# Substitutions in a nanobody against ribonuclease VapC

Target, ribonuclease VapC: MIVLDTSALLDFLIGRPQKPRLLSRIAEDADLHAPHLIDVEALHALGRLVRTGVVSPERAAEARADAGSLTITRYPLGAMADRVWALRDNLSAYGASFVALAEALAAPLVTCDRRLARVSRHYVDVEAF

Starting nanobody, numbered sequentially along the chain: QVQLQESGGGLVQPGGSLRLSCIASGRTDGIFIMGWFRQVPGKERTFVSGIRLYNDYTYYVNSVKGRFTISRDRAKNTVYLQMNSLKPEDTAVYYCAAFILRGGRIYWGQGTQVTVSS

The two are predicted to dock like this:
Amino acid sequence: MIVLDTSALLDFLIGRPQKPRLLSRIAEDADLHAPHLIDVEALHALGRLVRTGVVSPERAAEARADAGSLTITRYPLGAMADRVWALRDNLSAYGASFVALAEALAAPLVTCDRRLARVSRHYVDVEAF
Amino acid sequence: QVQLQESGGGLVQPGGSLRLSCIASGRTDGIFIMGWFRQVPGKERTFVSGIRLYNDYTYYVNSVKGRFTISRDRAKNTVYLQMNSLKPEDTAVYYCAAFILRGGRIYWGQGTQVTVSS
């Protein structure tokens, strides 16, 4: 059981930059969990990657289809809202949503975001890639 | 269900070459990445190289970059690992792996021994 954040989802699906340890980690534990927020963040980040020319529109469409095929248990924000609010001095609401879920599930947070990883280690087990 | 069958392992001198093959059969249309892991006795299985079947994008760990080349034959559902300039540190059991995107499931071959020794 792992909580997957948006940075790890996209690095896994797009494969740039190369992250072979992330691939191995997700392959070892297929029980993926995330807030529903991950879907909105993934669309926003993919849109930016297309606009800046980092990812082609075709690759982005493929990544969206791949994300739909990947089984992730999703959680509503309301279950975590009080904890997200409590974390507001140290984490954005976006980052806090992933941390709060990881706390609630007693599961590690898997991320490729170094700043999120650094702060989140104070609250949960973090596996940074 | 995916079945993987490796071949091509063996004994080779330092500096030598081997070519590993892995044939996938069964429900192969969902495979996202195929690749190779290796395991030394008493240690964890570690990633070596992979190929994303969708666009042939390749992955290598740093210790094999420039020496190993992963490729595939689309028509045969076969992935190859060309291993050149082999070192004693490359001695391991090499496992073929197929990651199925749906359900996040990985399938393993039985492994093939690679031994690099004078």
């Amino acid at each position: 059981m792992i909580v997957l954040d948006t940075s790890a989802l996209l690095d896994f699906l797009i494969g740039r930059p190369q992250k072979p340890r992330l691939l191995s980690r997700i392959a070892e534990d297929a029980d993926l969990h995330a807030p529903h927020l991950i879907d909105v963040e993934a669309l926003h980040a993919l849109g930016r990657l297309v606009r800046t020319g980092v990812v082609s529109p075709e690759r982005a469409a493929e990544a969206r289809a791949d994300a739909g095929s990947l089984t992730i248990t999703r959680y509503p924000l309301g279950a975590m809202a009080d904890r997200v609010w409590a974390l507001r001095d140290n984490l954005s609401a976006y980052g806090a949503s992933f941390v709060a879920l990881a706390e609630a599930l007693a599961a590690p947070l898997v991320t490729c975001d170094r700043r999120l990883a650094r702060v989140s280690r104070h609250y949960v087990d973090v596996e940074a890639f | 269900q995916v079945q993987l069958q490796e071949s091509g392992g063996g004994l080779v001198q330092p500096g030598g070459s081997l070519r590993l093959s892995c044939i996938a059969s069964g429900r192969t249309d969902g495979i996202f990445i195929m690749g190779w892991f290796r395991q030394v006795p008493g240690k964890e299985r570690t990633f070596v190289s992979g190929i994303r079947l969708y666009n042939d994008y390749t992955y290598y760990v740093n210790s094999v970059k420039g020496r190993f080349t992963i490729s595939r034959d689309r028509a045969k559902n076969t992935v190859y690992l060309q291993m050149n300039s082999l070192k004693p540190e490359d001695t391991a059991v090499y496992y073929c792996a197929a990651f199925i995107l749906r359900g996040g499931r990985i399938y393993w071959g039985q492994g093939t021994q690679v031994t690099v020794s004078s």

All structures and effects here are computed rather than measured, each effect reflecting how a structure prediction model rates the interface.

## Step 1: F32N/Y59L

F32N/Y59L is predicted to be deleterious, so the starting design remains the incumbent. The binder gives up aromatic rings in CDR1 and CDR2 for a small amide and an aliphatic side chain. Neither design is placed reliably on the target, so contacts cannot explain the loss.

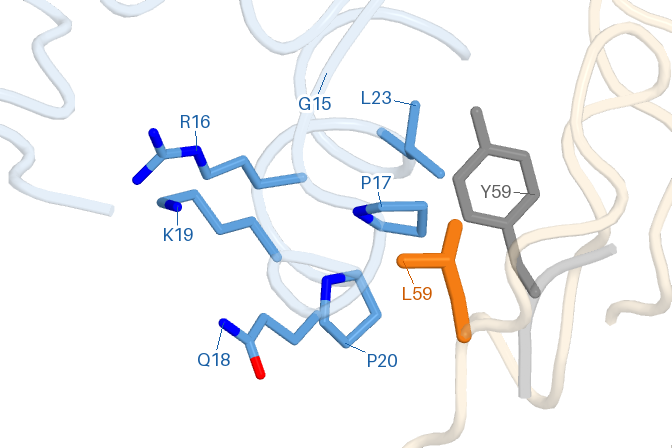
Y59L, with the old side chain in gray, the new one in orange, and target residues including Gln18, Lys19, Pro20 and Leu23 in blue. Dashes in these pictures mark polar contacts in a single prediction; a bond that most other predictions lack is treated as absent in the text.

## Step 2: Y57Q/G104I

With Y57Q/G104I the modelled interaction gets weaker, and the pair is dropped. Gln57 keeps CDR2 polar but lacks the ring, while Ile104 puts a branched side chain in place of a flexible CDR3 glycine. The binding mode is uncertain before and after.

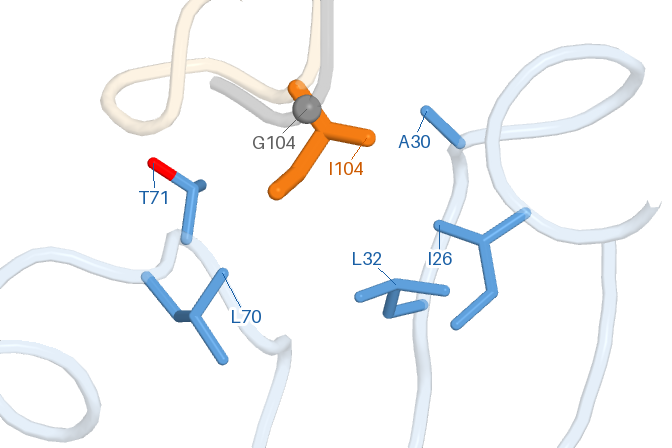
G104I with target Ile26, Ala30, Leu32, Leu70 and Thr71.

## Step 3: I106V

I106V is predicted to be neutral and is not kept. In CDR3, Val106 rests against target Ala27, whereas Ile106 has no dependable placement. The shorter side chain thus finds a hydrophobic contact without any overall advantage.

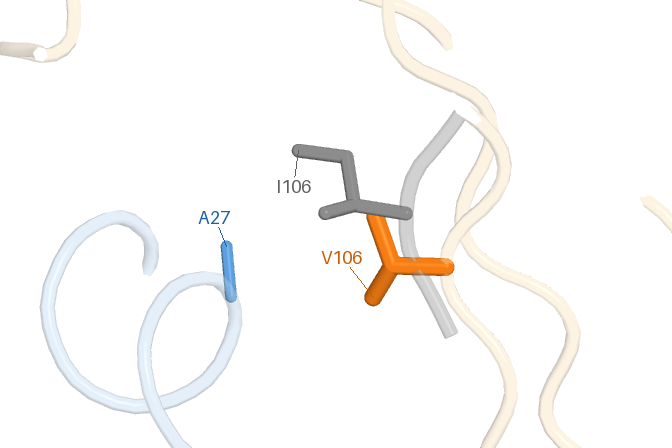
I106V beside target Ala27.

## Step 4: Y57D/Y59D

Y57D/Y59D gives a predicted loss, leaving the incumbent in place. Both CDR2 tyrosines become short carboxylates, which are costly to bury. Either the added charge or the missing rings could matter, but there is no trustworthy pose to decide from.

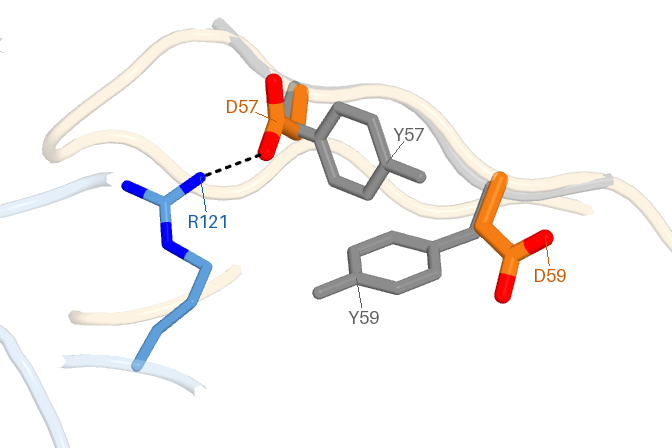
Y57D/Y59D near target Arg121, with the old binder laid onto the new pose.

## Step 5: T58S/G104A

T58S/G104A leaves the modelled interaction essentially unchanged and is not carried forward. Unlike the incumbent, this variant has readable contacts: the Ala104 methyl in CDR3 meets target Ala30, while Ser58 in CDR2 has no consistent partner.

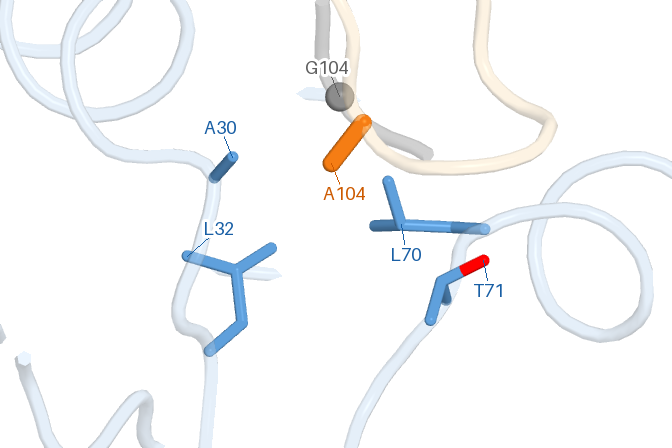
G104A with target Ala30, Leu32, Leu70 and Thr71.

## Step 6: Y54F/G103Y

Y54F/G103Y is predicted to be deleterious and is set aside. CDR2 loses a hydroxyl, and a CDR3 glycine becomes a large aromatic residue that may restrict the loop. With neither complex well defined, the cause stays open.

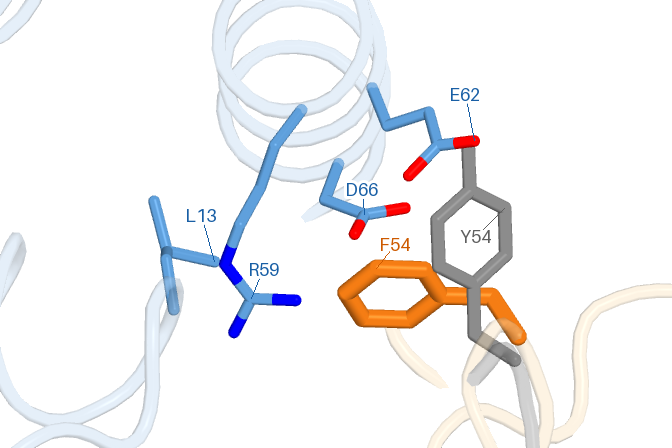
Y54F with target Leu13, Arg59, Glu62 and Asp66.

## Step 7: R52S/G104I

For R52S/G104I the result is a predicted loss, and the incumbent stays. Ser52 removes a long, positively charged side chain from CDR2. Ile104 in CDR3 now features in two losing pairs, but neither isolates it or yields interpretable contacts.

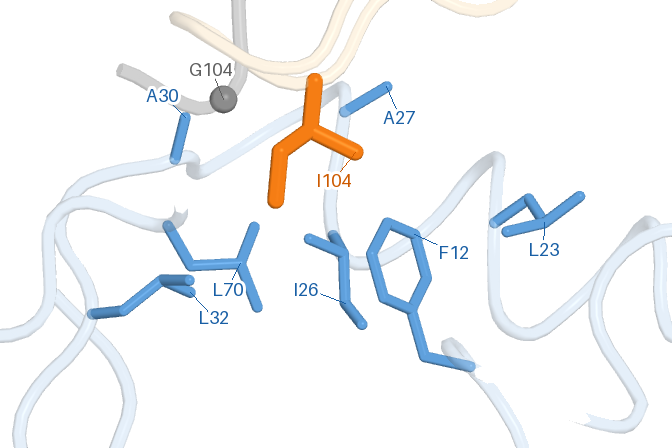
G104I with target residues including Ile26, Ala27, Ala30 and Leu70.

## Step 8: Y54N/L101Y

Y54N/L101Y weakens the modelled interaction and is discarded. It removes a ring from CDR2 and replaces a CDR3 leucine with a larger, more polar residue. The nanobody's placement is too uncertain to show which matters.

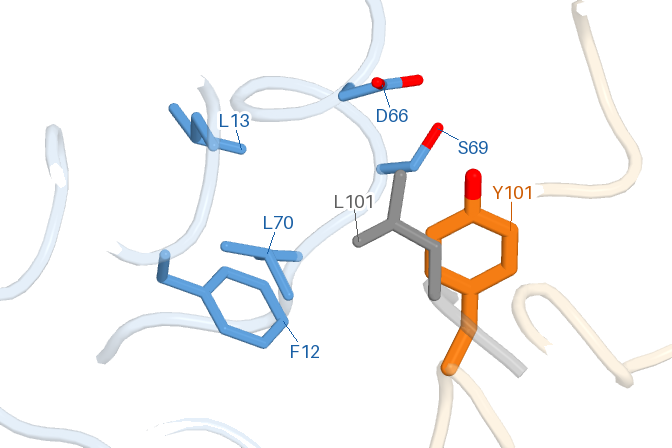
L101Y with target Phe12, Leu13, Asp66, Ser69 and Leu70.

## Step 9: F99G/R102T

F99G/R102T is predicted to be deleterious, so the incumbent is unchanged. CDR3 loses a hydrophobic ring and a positive charge, and glycine may loosen the loop. No reliable pose is available to test that reading.

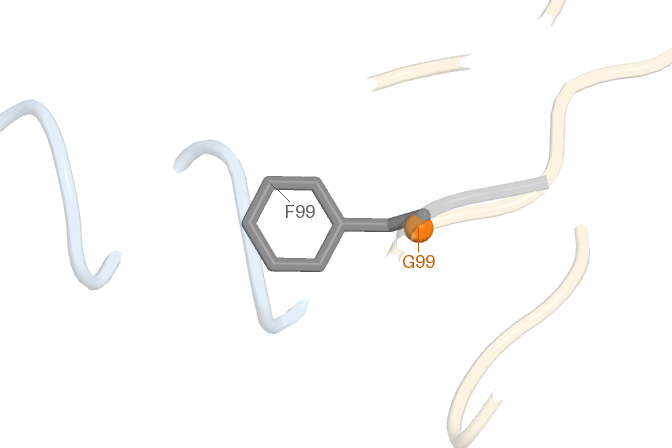
F99G, with the old binder laid onto the new pose and no target residue close enough to draw.

## Step 10: Y57K/Y59L

Y57K/Y59L brings a predicted loss and is not kept. Contacts again remain unresolved. Every pair so far that removes either CDR2 ring fares worse, whatever the replacement's charge, which suggests that aromatic surface is useful here.

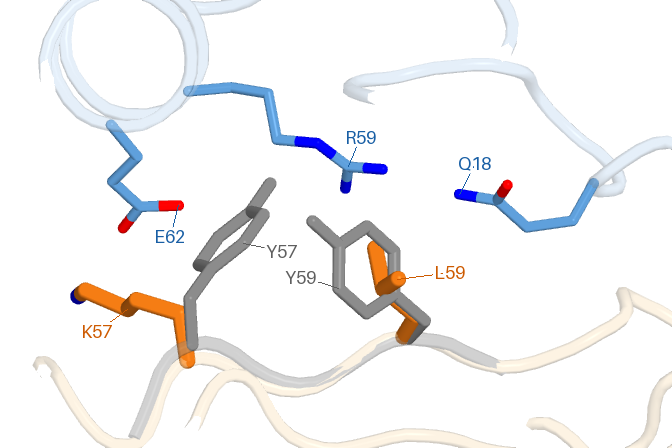
Y57K/Y59L with target Gln18, Arg59 and Glu62, the old binder laid onto the new pose.

## Step 11: G104S/I106L

G104S/I106L produces a large predicted gain and becomes the incumbent. CDR3, previously without a settled placement, now makes defined contacts. Ser104 lies against target Ala30 and hydrogen-bonds to the backbone of target Thr71, while Leu106 packs against target Glu28.

Serine is small, like the alanine tried earlier, but adds a hydroxyl that may help anchor the loop. Leucine branches farther from the backbone than isoleucine or valine and may fit the helix surface better. Neither substitution is tested alone, so the credit belongs to the pair.

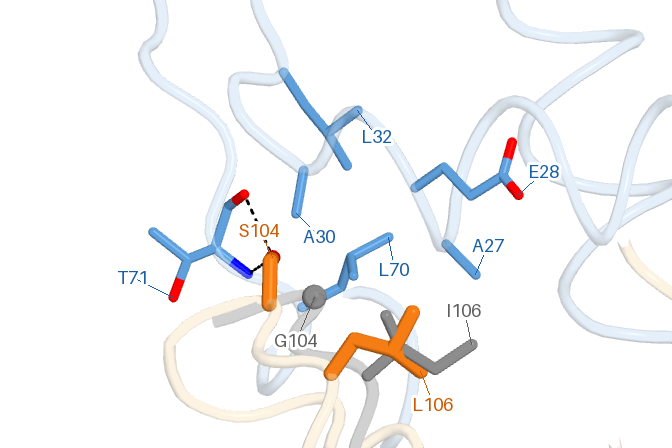
G104S/I106L with target residues including Ala27, Glu28, Ala30 and Thr71.

## Step 12: R102W/G103K

With R102W/G103K the modelled interaction gets weaker, and the incumbent stays. In CDR3, Arg102 only grazes target Ser69 and Thr71, while the Gly103 backbone hydrogen-bonds to Thr71. Afterwards the Trp102 backbone bonds to Thr71, Lys103 hardly reaches it, and binder Leu101 loses its main-chain bond to that same residue. The pair probably disturbs how the loop's backbone lines up with the target.

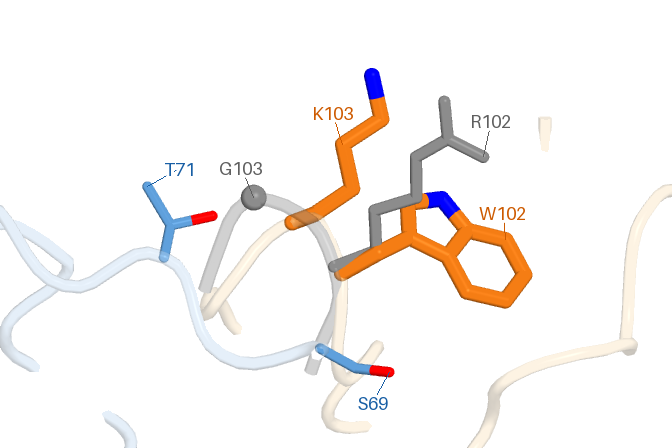
R102W/G103K beside target Ser69 and Thr71.

## Step 13: N55R

N55R is predicted to be beneficial and is carried forward. Asn55 in CDR2 merely brushes target Ile14, whereas Arg55 lies along target Arg59 and forms a salt bridge with target Glu62. Reaching this acidic helix residue apparently outweighs both the nearby like charge and the loss of hydrogen bonds from binder Arg52 to the target Phe12 backbone and from binder Tyr57 to target Arg16.

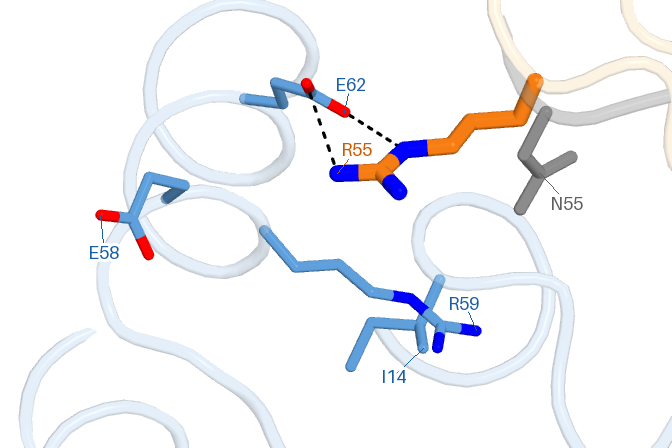
N55R with target Ile14, Glu58, Arg59 and Glu62.

## Step 14: I33V/I100V

I33V/I100V makes the modelled interaction much stronger, and both valines join the incumbent. In CDR1, residue 33 contacts target Leu23 before and after; in CDR3, residue 100 has no persistent target contact in either form. The contacts therefore do not explain the gain. Trimming these side chains might let the loops settle better, but that is conjecture.

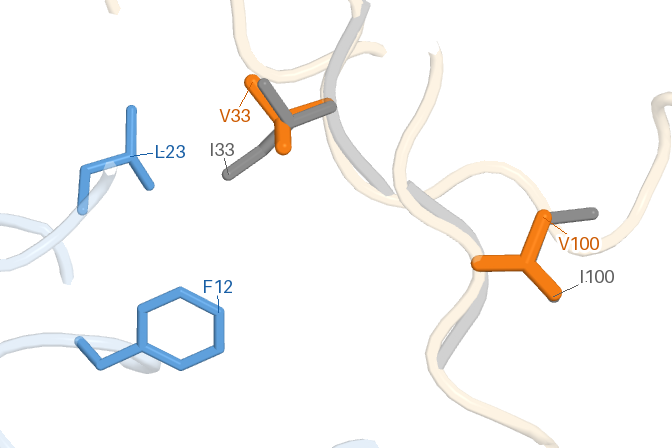
I33V/I100V with target Phe12 and Leu23.

## Step 15: Y54R/D56G

Y54R/D56G yields a predicted gain and becomes the incumbent. Where Tyr54 in CDR2 only skims target Asp66, Arg54 forms a salt bridge with it. Neither Asp56 nor Gly56 engages the target steadily. Both substitutions make the loop more positive, which plausibly suits target Glu62 and Asp66, so the salt bridge cannot take sole credit.

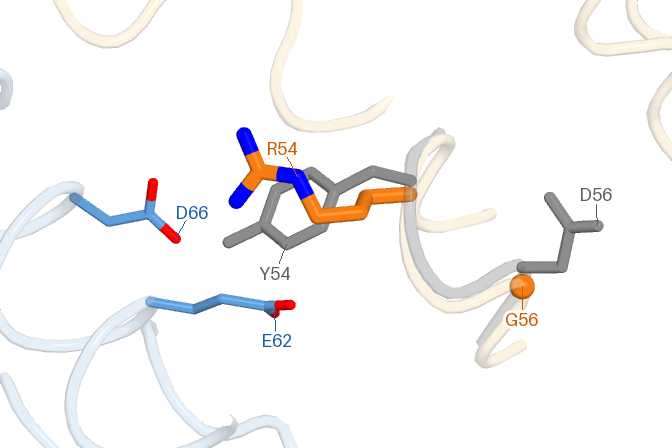
Y54R/D56G with target Glu62 and Asp66.

## Step 16: R52P/F99S

R52P/F99S is predicted to be strongly deleterious and is discarded. In the incumbent, Arg52 in CDR2 hydrogen-bonds to the backbone of target Leu13, and Phe99 in CDR3 sits against target Phe12, Ala27 and Leu70. The variant can no longer be placed reliably. Proline cannot donate that hydrogen bond and serine cannot cover that hydrophobic patch, so either could be responsible.

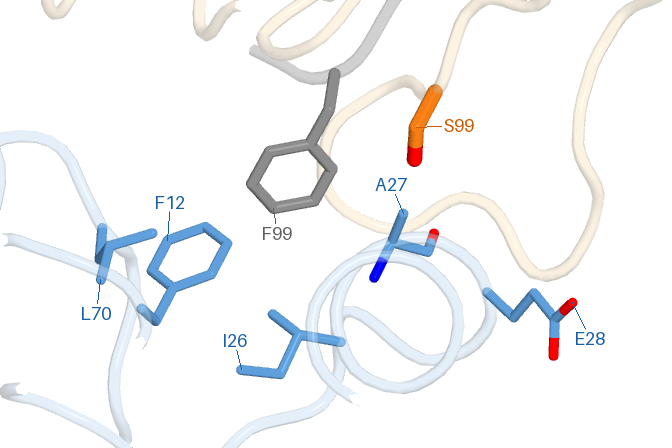
F99S with target Phe12, Ile26, Ala27, Glu28 and Leu70.

## Step 17: Y59F/L106W

Y59F/L106W causes a large predicted loss, so the incumbent stands. Tyr59 in CDR2 spans target Gln18, Lys19, Pro20 and Leu23, of which Phe59 retains only Gln18 and Leu23. In CDR3, Leu106 covers target Ala27 and Glu28; Trp106 keeps Ala27 and hydrogen-bonds to the backbone of target Ile26.

The effects spread. Binder Val33 loses target Leu23, binder Tyr57 loses target Gly15, and framework Phe37 shifts from target Glu28 to Ala27. Binder Phe99 gains target Ile26, but framework Glu44 ends up near the like-charged target Glu28. The bulky indole may be displacing the interface, although the missing hydroxyl could also contribute.

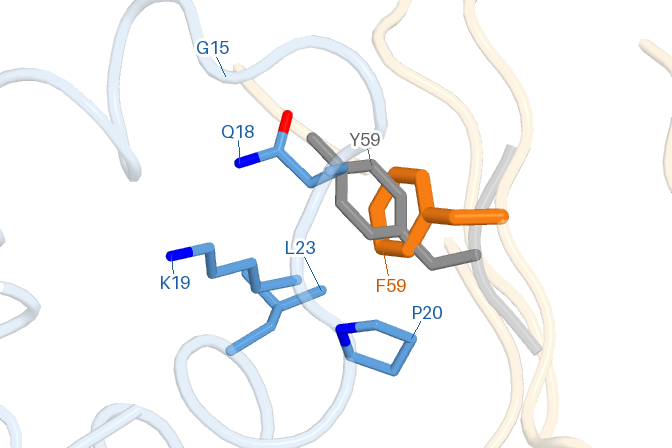
Y59F with target Gly15, Gln18, Lys19, Pro20 and Leu23.

## Step 18: R102M

R102M is predicted to be neutral, and Arg102 is retained. Both residues make the same main-chain hydrogen bond from CDR3 to the backbone of target Ser69. This suggests that loop geometry matters more here than the positive charge.

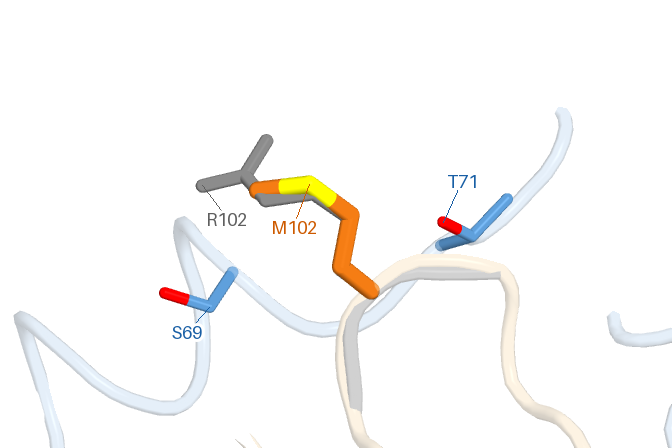
R102M beside target Ser69 and Thr71.

## The final design

The best design overall is the incumbent from step 15, I33V/Y54R/N55R/D56G/I100V/G104S/I106L. It shows a large predicted gain over the start and has a confidently modelled interface.

Final sequence: QVQLQESGGGLVQPGGSLRLSCIASGRTDGIFVMGWFRQVPGKERTFVSGIRLRRGYTYYVNSVKGRFTISRDRAKNTVYLQMNSLKPEDTAVYYCAAFVLRGSRLYWGQGTQVTVSS

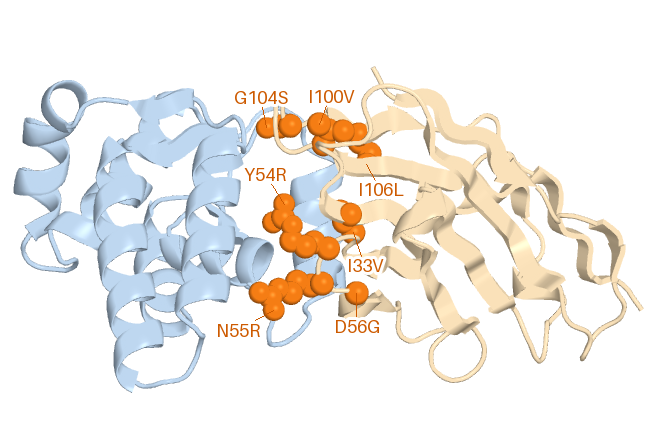
The whole final complex, with the target in pale blue, the binder in pale orange and the side chains that differ from the start as orange spheres.

## What the predictions favor

Over the target's hydrophobic surface, the predictions favor aromatic and aliphatic side chains. Binder Phe32, Phe99 and Leu101 together cover target Phe12, Leu13, Ala27 and Leu70, while binder Val33, Phe47 and Tyr59 gather around target Leu23. Valines at binder positions 33 and 100 are favored as a pair, for unclear reasons.

In CDR2, they favor long, positive side chains: Arg54, introduced with Gly56, reaches target Asp66, Arg55 reaches target Glu62, and Arg52 bonds to the target backbone. In CDR3, they favor small, polar Ser104 together with medium-sized Leu106, and a backbone at positions 101 to 103 that can hydrogen-bond to target Ser69 and Thr71.

They disfavor removing the binder's rings at 32, 57, 59 or 99, replacing Arg52, or adding large side chains at 103 or 104 or tryptophan at 106. Each of these cautions rests on paired substitutions, so the cost at any single position remains an inference.